The nanobody covered a largely helical surface of an Acinetobacter lysozyme inhibitor LprI-like N-terminal domain-containing protein. The patch combined a tyrosine and several aliphatic side chains with polar and charged neighbours, and took in parts of two loops. All structures and outcomes here were computed rather than measured, so every verdict on binding is a prediction from a modelled interface.

Target sequence, possibly one domain of the protein: MVIKIMKKSLFLSALFCSGTAFAVCNPNINQTDLNICTMNEYKKADQELNKVYAAYTVKLDHTRKSQVKAVQLNWIKYKDSDCKYEASAYEGGSIQSLILNSCLTKKTKLRTQELKAYLAEENL

Starting nanobody: EVQLVESGGGLVQPGRSLTLSCAASGFTVSNYVMGWYRQAPGKQRELVAAIYGGSIQYADSVKGRFTISRDNAKNSIYLQMNSLRPEDTALYYCAALSLAEIKLYWGQGTQVTVSS

Predicted starting complex, target first:
Amino acid sequence: MVIKIMKKSLFLSALFCSGTAFAVCNPNINQTDLNICTMNEYKKADQELNKVYAAYTVKLDHTRKSQVKAVQLNWIKYKDSDCKYEASAYEGGSIQSLILNSCLTKKTKLRTQELKAYLAEENL
Amino acid sequence: EVQLVESGGGLVQPGRSLTLSCAASGFTVSNYVMGWYRQAPGKQRELVAAIYGGSIQYADSVKGRFTISRDNAKNSIYLQMNSLRPEDTALYYCAALSLAEIKLYWGQGTQVTVSS
Repeated sequence: MVIKIMKKSLFLSALFCSGTAFAVCNPNINQTDLNICTMNEYKKADQELNKVYAAYTVKLDHTRKSQVKAVQLNWIKYKDSDCKYEASAYEGGSIQSLILNSCLTKKTKLRTQELKAYLAEENL
Repeated sequence: EVQLVESGGGLVQPGRSLTLSCAASGFTVSNYVMGWYRQAPGKQRELVAAIYGGSIQYADSVKGRFTISRDNAKNSIYLQMNSLRPEDTALYYCAALSLAEIKLYWGQGTQVTVSS
């Protein structure tokens, strides 16, 4: 007697995902407005990082606060230098600031996720 | 899978024209910073032209001679190269920059040789 286990596969293939991964800013607007939009996305990401950093450091003793501040300062230097390097191929052109701001936004969102994971581990 | 396939390179005489094509698959060209780079023997790879949305950028050495264009229906970019000079001789690469990942994808390159 063979016992058949019926597994209903819920793998709906995303055949409709035709490369619609889109940046938050509309690339079809004029260049000035596109530059402003990407700069504002960076400002929003930076504000969120500052909120999470503050919420995390409030839970730390003096020694750990000093240690994480040193890490954060080094991360800022890395972020700025690396993103300037990534944008350097477009130096002097209209696309340079778009790449710079997009790089800064991505790195800042990744750092915010790291700090959120640290905060979750404090469980307080 | 991101793929970029260049075509249209060849041997041409100075002053003539060529059109390079780059067919993209695995992504939508309008969502990426699309561009052409070139590398001459013994030189560093350099940006020739880039397009993103309504923004276009050219290297100074090709302004007025080269034109980048994008055809969203064919998911392709082109480089129209007019008034070719021997110093335009290089391996030309199609490239796609994802702004979400900050990652550059490369094609295999197509050779352009401008010589008498």

Numbering runs sequentially along each chain and follows no antibody scheme. Each step made one substitution in the incumbent, meaning the best design so far, and was judged against it.

Step 1, Q57A in CDR2, was predicted to impair binding. The binder's Gln57 had hydrogen-bonded to the backbone of target Tyr90, Ser94 and Ile95 while resting against Gly93 and Ile95. Alanine has neither the reach nor the polar groups for those bonds, which probably explains the loss, although the variant could not be placed reliably on the target.

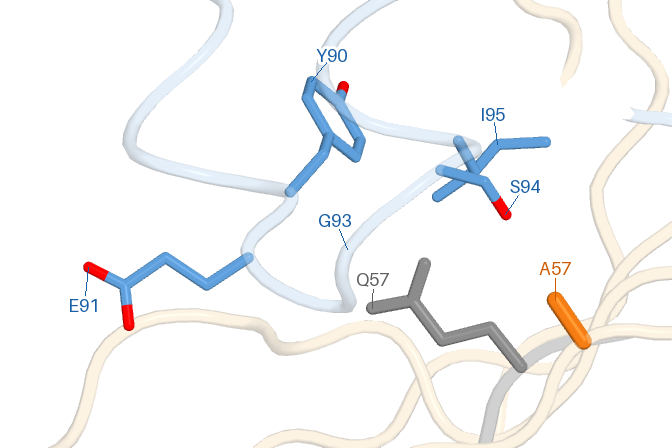
Q57A beside target Tyr90, Ser94 and Ile95, with the old side chain in gray, the new one in orange and target residues in blue. These views use one predicted model apiece and draw its polar contacts as dashes; the description keeps to bonds found in a majority of the models.

In step 2, Q57K, the modelled interaction also got weaker, and no dependable binding arrangement emerged. Lysine is long and polar, but its charged tip can only donate hydrogen bonds, whereas glutamine's neutral amide both donates and accepts. That versatility plausibly suited a stretch of exposed target backbone.

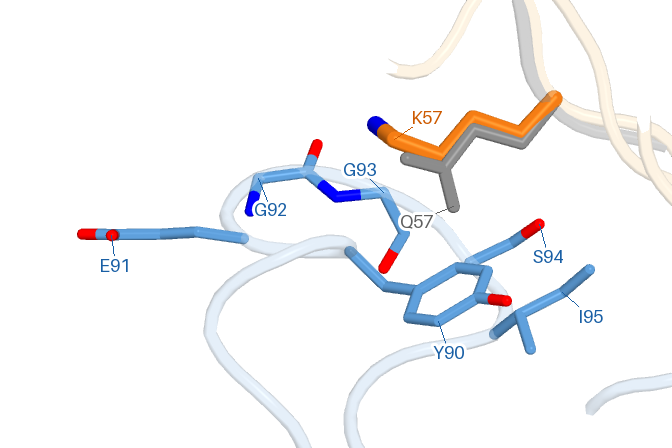
Q57K laid onto the earlier design's pose, near target Tyr90 through Ile95.

Step 3, V33Y in CDR1, was inferior by the score. The binder's Val33 had made compact hydrophobic contact with target Tyr90 and Ile95. A much larger phenol ring may not have fitted there, but the variant's position was too uncertain to show a specific clash.

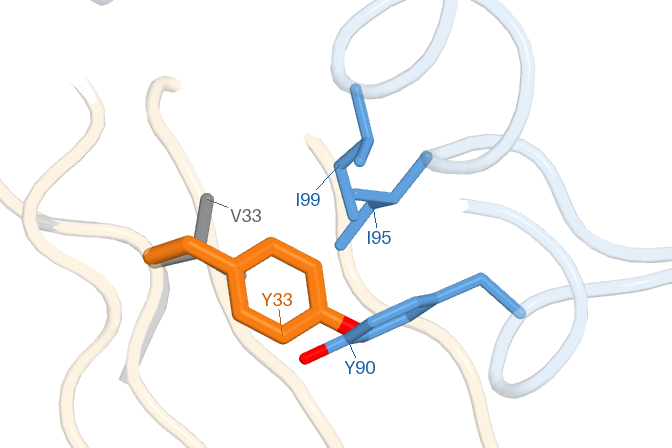
V33Y laid onto the earlier design's pose, with target Tyr90, Ile95 and Ile99.

N31T, in step 4, left the modelled interface about as good as before. In CDR1, Asn31 had only grazed target Thr20, Ala21 and Phe22, and threonine only brushed target Pro27. One marginal contact replaced another, and the substitution was not kept.

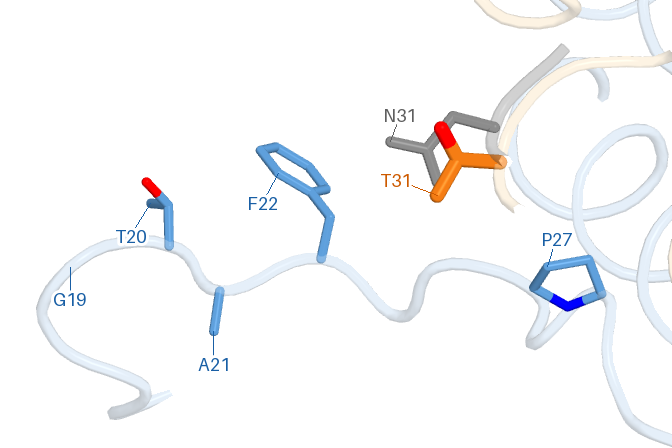
N31T with target Thr20, Ala21, Phe22 and Pro27.

Step 5, T28I, made no appreciable difference to predicted binding. Neither threonine nor isoleucine at this CDR1 position kept in contact with the target, so the added hydrophobic surface apparently had no partner. Elsewhere, the binder's Gln57 lost its bond to the backbone of target Ser94 without evident cost. The starting design remained the incumbent.

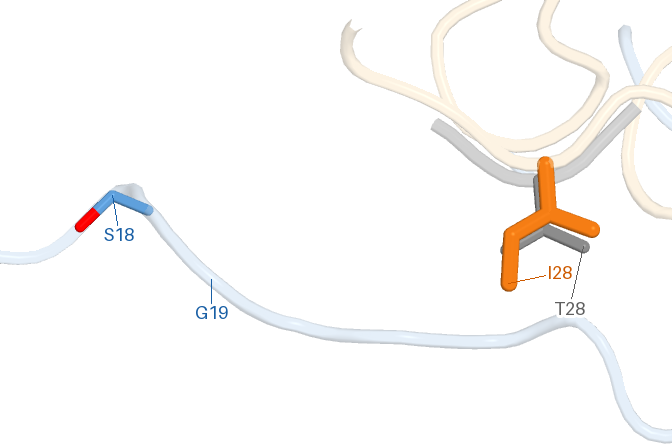
T28I shown with target Ser18 and Gly19.

With Q57I in step 6, the modelled interface deteriorated, and the variant had no trustworthy placement. Isoleucine offers more packing surface than alanine, but its side chain cannot reproduce glutamine's bonds to the backbone of target Tyr90, Ser94 and Ile95. Hydrophobic bulk seemed a poor replacement for those polar contacts.

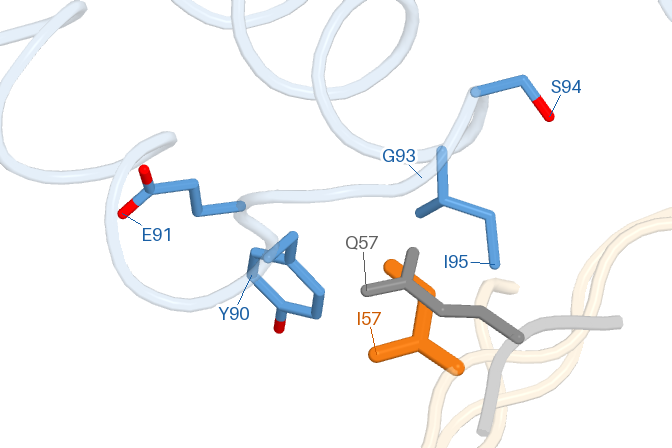
Q57I beside target Tyr90, Gly93, Ser94 and Ile95.

Step 7, G54R in CDR2, was predicted to stabilize the complex greatly. The binder's Gly54 had formed a backbone-to-backbone hydrogen bond with target Pro27. Arginine preserved it, added a hydrogen bond to the backbone of target Asn28, and lay against that residue. No salt bridge appeared, so the benefit probably came from a long side chain supplying packing and hydrogen bonding along a loop that glycine could engage only through its main chain. This variant became the incumbent.

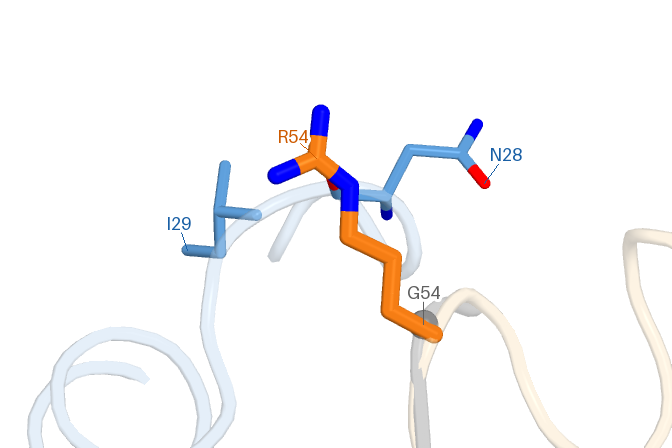
G54R beside target Asn28 and Ile29.

In step 8, L97F in CDR3 made the modelled interaction much weaker. The binder's Leu97 had nestled against target Tyr90 and Ile99. Phenylalanine is also hydrophobic, but its larger, rigid ring may have been hard to accommodate in this design. With no reliable structure for the complex, that explanation remained tentative.

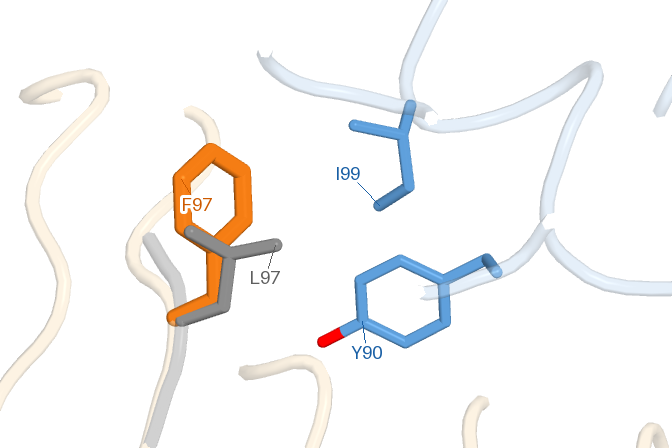
L97F laid onto the earlier design's pose, with target Tyr90 and Ile99.

Step 9, G53L in CDR2, was far inferior by the score. The binder's Gly53 had made only glancing contact with target Pro27 and Asn28, and the leucine variant could not be positioned with confidence, so the contacts did not explain the size of the loss. Glycine may have been needed for its small size or for a backbone conformation that leucine disfavors.

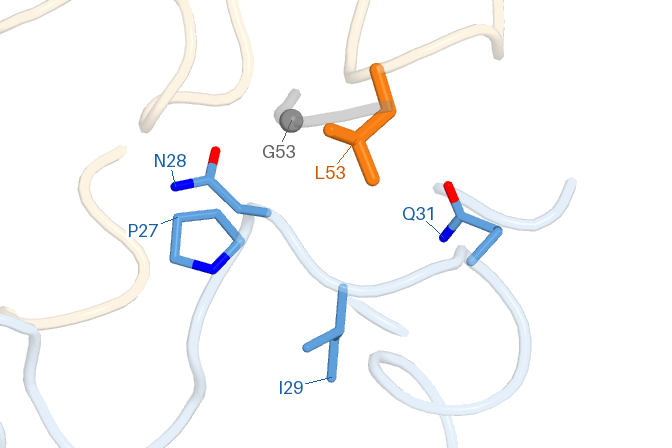
G53L near target Pro27, Asn28, Ile29 and Gln31.

L99D, in step 10, was predicted to impair binding severely. In CDR3, Leu99 had packed against target Ile99 and Ser102, and the aspartate variant found no convincing fit. The likely problem was putting a short, charged side chain against a partly hydrophobic helix face, where it would have to shed water with little compensation.

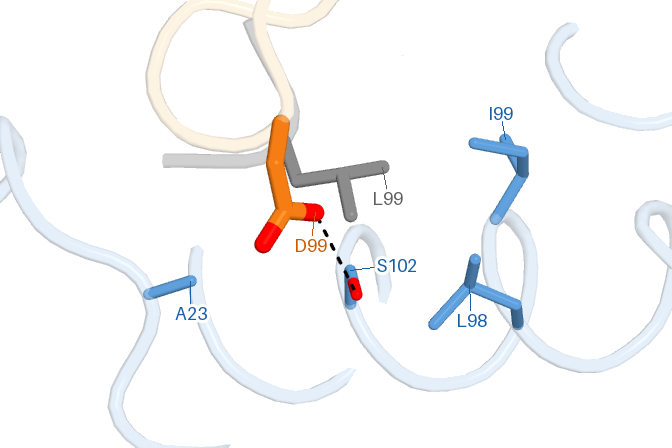
L99D with target Ala23, Leu98, Ile99 and Ser102.

Step 11, Q57D, was predicted to destabilize the complex. Aspartate kept the bonds to the backbone of target Ser94 and Ile95, still touched Gly93 and Ile95, and added a bond to the Ser94 side chain. However, it lost both the hydrogen bond and the packing with target Tyr90, consistent with being shorter than glutamine. The binder's Ile56 also lost its backbone bond to target Ser94, and new contact between the binder's Ser55 and target Ile95 evidently did not make up the difference.

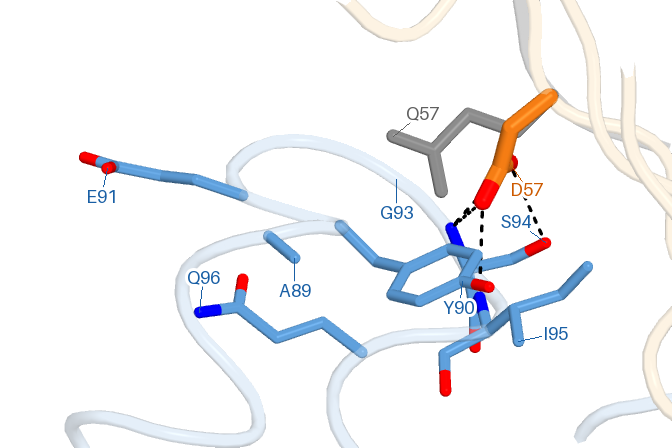
Q57D among target Tyr90, Gly93, Ser94 and Ile95.

The modelled interface deteriorated sharply with L99Q in step 12. Glutamine stayed against target Ser102 and hydrogen-bonded to it, but gave up leucine's contact with target Ile99. Elsewhere, target Ile95 gained contact with the binder's Ser55 and lost it with Val33, while the binder's Gln57 lost its bond to the target Ser94 backbone. Since a neutral polar residue and a charged one both fared badly, hydrophobic packing looked like the main job of binder position 99.

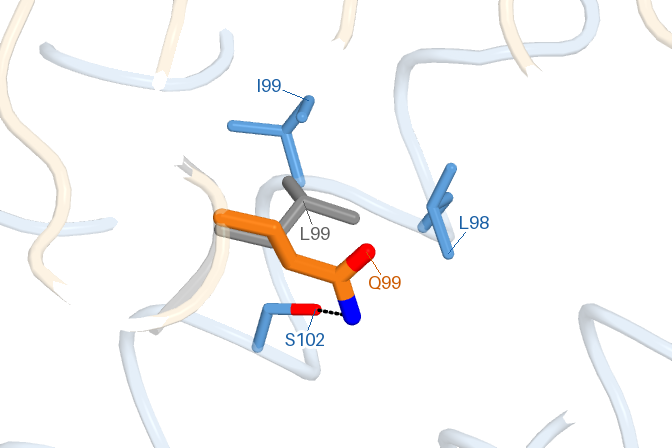
L99Q beside target Leu98, Ile99 and Ser102.

Step 13, A50W in CDR2, left the modelled interaction far weaker. The binder's Ala50 had sat against target Tyr90, which also touched binder Val33 and Leu47 and hydrogen-bonded to binder Tyr37. Tryptophan probably overfilled this closely surrounded site, though the variant yielded no credible pose in which to check.

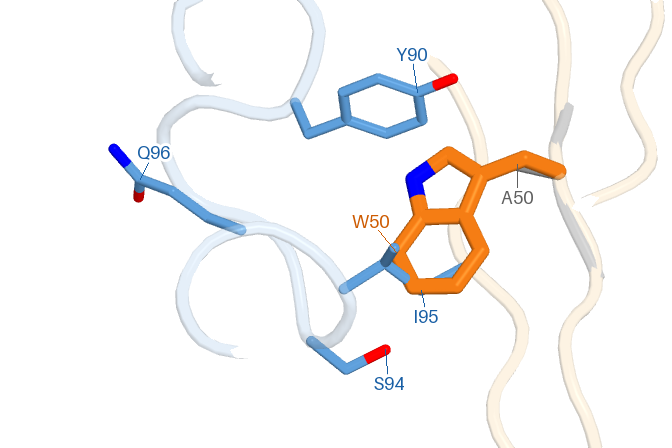
A50W laid onto the earlier design's pose, with target Tyr90, Ser94, Ile95 and Gln96.

In step 14, S55Y in CDR2 was predicted to destabilize the complex markedly. The binder's Ser55 had hydrogen-bonded to target Gln31. Tyrosine instead bonded to the backbone of target Ile29 and Gln31 and packed against Gln31, Leu34 and Ser94, while the binder's Ile102 gained contact with target Lys106. Its CDR2 neighbours, however, lost ground: Tyr52 no longer touched target Leu34, and both Ile56 and Gln57 lost hydrogen bonds to target Ser94. The ring seems to have made its own contacts by disturbing more valuable ones.

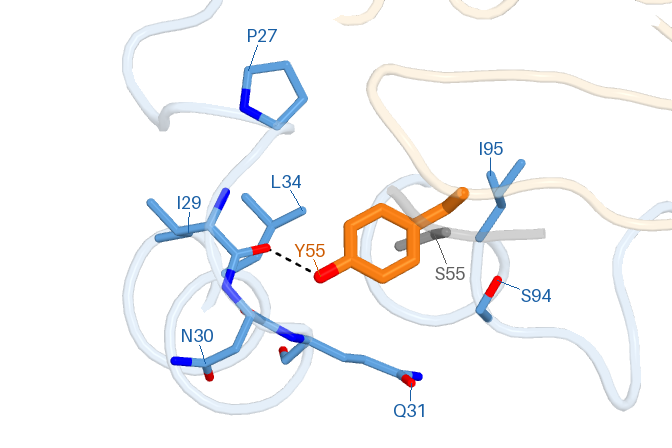
S55Y among target Ile29, Gln31, Leu34 and Ser94.

With L104R in step 15, the modelled interface improved. Leu104 in CDR3 had made no lasting contact with the target, whereas arginine formed a salt bridge with target Glu86. The binder's Ile102 also picked up contact with target Lys106. A long, positively charged side chain apparently put an idle position to use by reaching an acidic group on the helix. The incumbent now carried G54R/L104R.

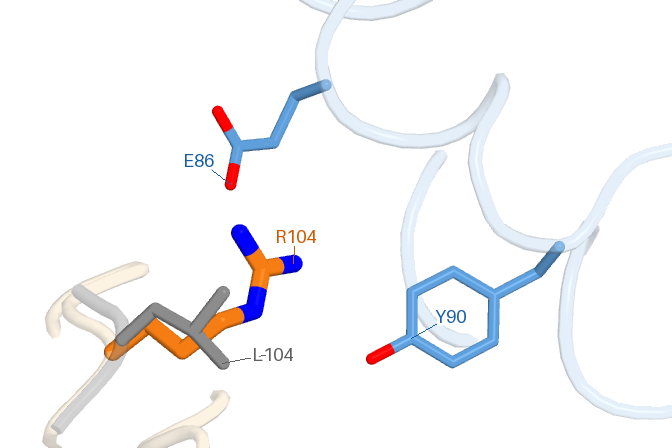
L104R with target Glu86 and Tyr90.

Step 16 applied Q57D to this incumbent, and it was inferior by the score. Aspartate packed against target Gly93, Ser94 and Ile95 and hydrogen-bonded to the latter two, but again lacked glutamine's contacts with Tyr90. The binder's Ile56 lost its backbone bond to target Ser94, and its Ile102 came away from target Lys106. The repeated result suggested that extra contact with Ser94 could not replace glutamine's span across the loop.

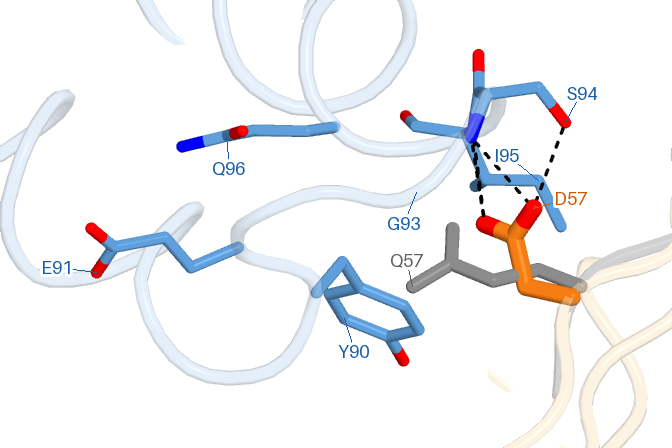
Q57D beside target Tyr90, Gly93, Ser94 and Ile95.

Step 17 applied L97F to the same incumbent and was predicted to improve binding. Here the binder's Leu97 had packed only against target Ile99, and phenylalanine kept that contact while adding one with target Glu86. The same substitution had done very badly in step 8, and the two parent sequences differed only by L104R, so its predicted effect depended on position 104. Perhaps the arginine's pairing with Glu86 settled CDR3 in a way that left room for the ring, although the contacts did not establish a mechanism. The substitution was carried forward.

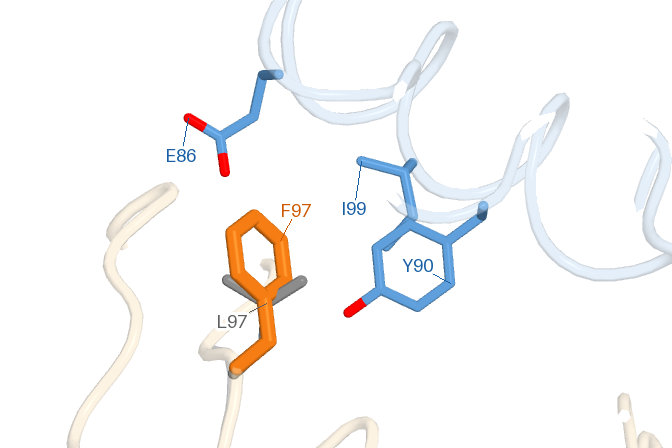
L97F with target Glu86, Tyr90 and Ile99.

In step 18, R104Y made the modelled interaction weaker. In the incumbent, the binder's Arg104 both formed the salt bridge with target Glu86 and hydrogen-bonded to target Tyr90. Tyrosine merely skimmed those residues and target Ala89. Like leucine, it lacked a positive charge, which supported the inference that charge pairing mattered more here than bulk. Arginine was retained.

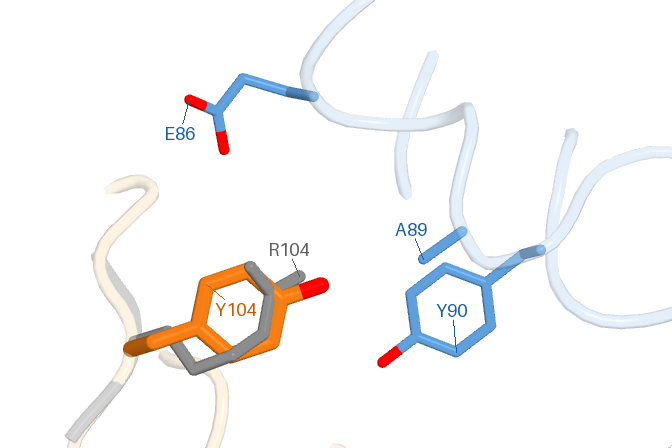
R104Y near target Glu86, Ala89 and Tyr90.

The best design overall was the step 17 variant, G54R/L97F/L104R. It was far superior to the start by the score, and its interface was modelled with confidence.

Its sequence: EVQLVESGGGLVQPGRSLTLSCAASGFTVSNYVMGWYRQAPGKQRELVAAIYGRSIQYADSVKGRFTISRDNAKNSIYLQMNSLRPEDTALYYCAAFSLAEIKRYWGQGTQVTVSS

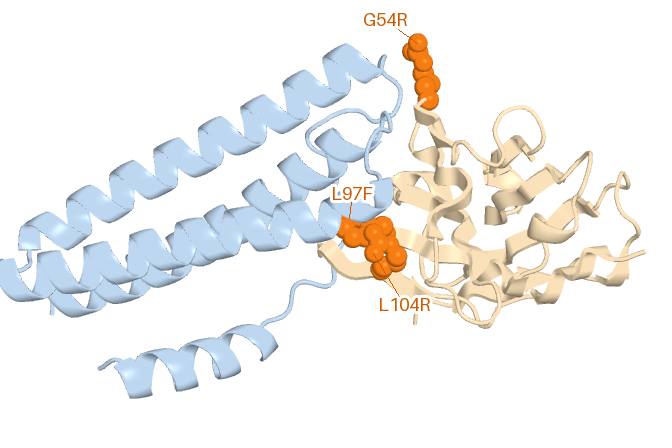
The whole final complex, with the target in pale blue, the binder in pale orange and the side chains changed by G54R/L97F/L104R as orange spheres.

Taken together, the predictions favored a binder that fitted closely around target Tyr90, using compact side chains at binder positions 33 and 50 alongside the framework residues Tyr37 and Leu47, neither of which was varied. Against target Ile99 and the surrounding helical surface, they favored hydrophobic CDR3 residues: leucine at 99, accompanied by the unvaried Ile102, and phenylalanine at 97, though only with Arg104 present. The preferred polar residues on the binder were glutamine at 57 for the target backbone at Tyr90, Ser94 and Ile95, arginine at 54 along the target's Pro27 to Ile29 loop, and arginine at 104 opposite target Glu86.

The predictions disfavored bulky replacements for the binder's Val33, Ala50, Gly53 and Ser55, polar or acidic residues at 99, loss of the positive charge at 104, and every alternative tried for Gln57. The substitutions at binder positions 28 and 31 mattered little. New contacts tended to help predicted binding when they left the existing packing and hydrogen bonds in place.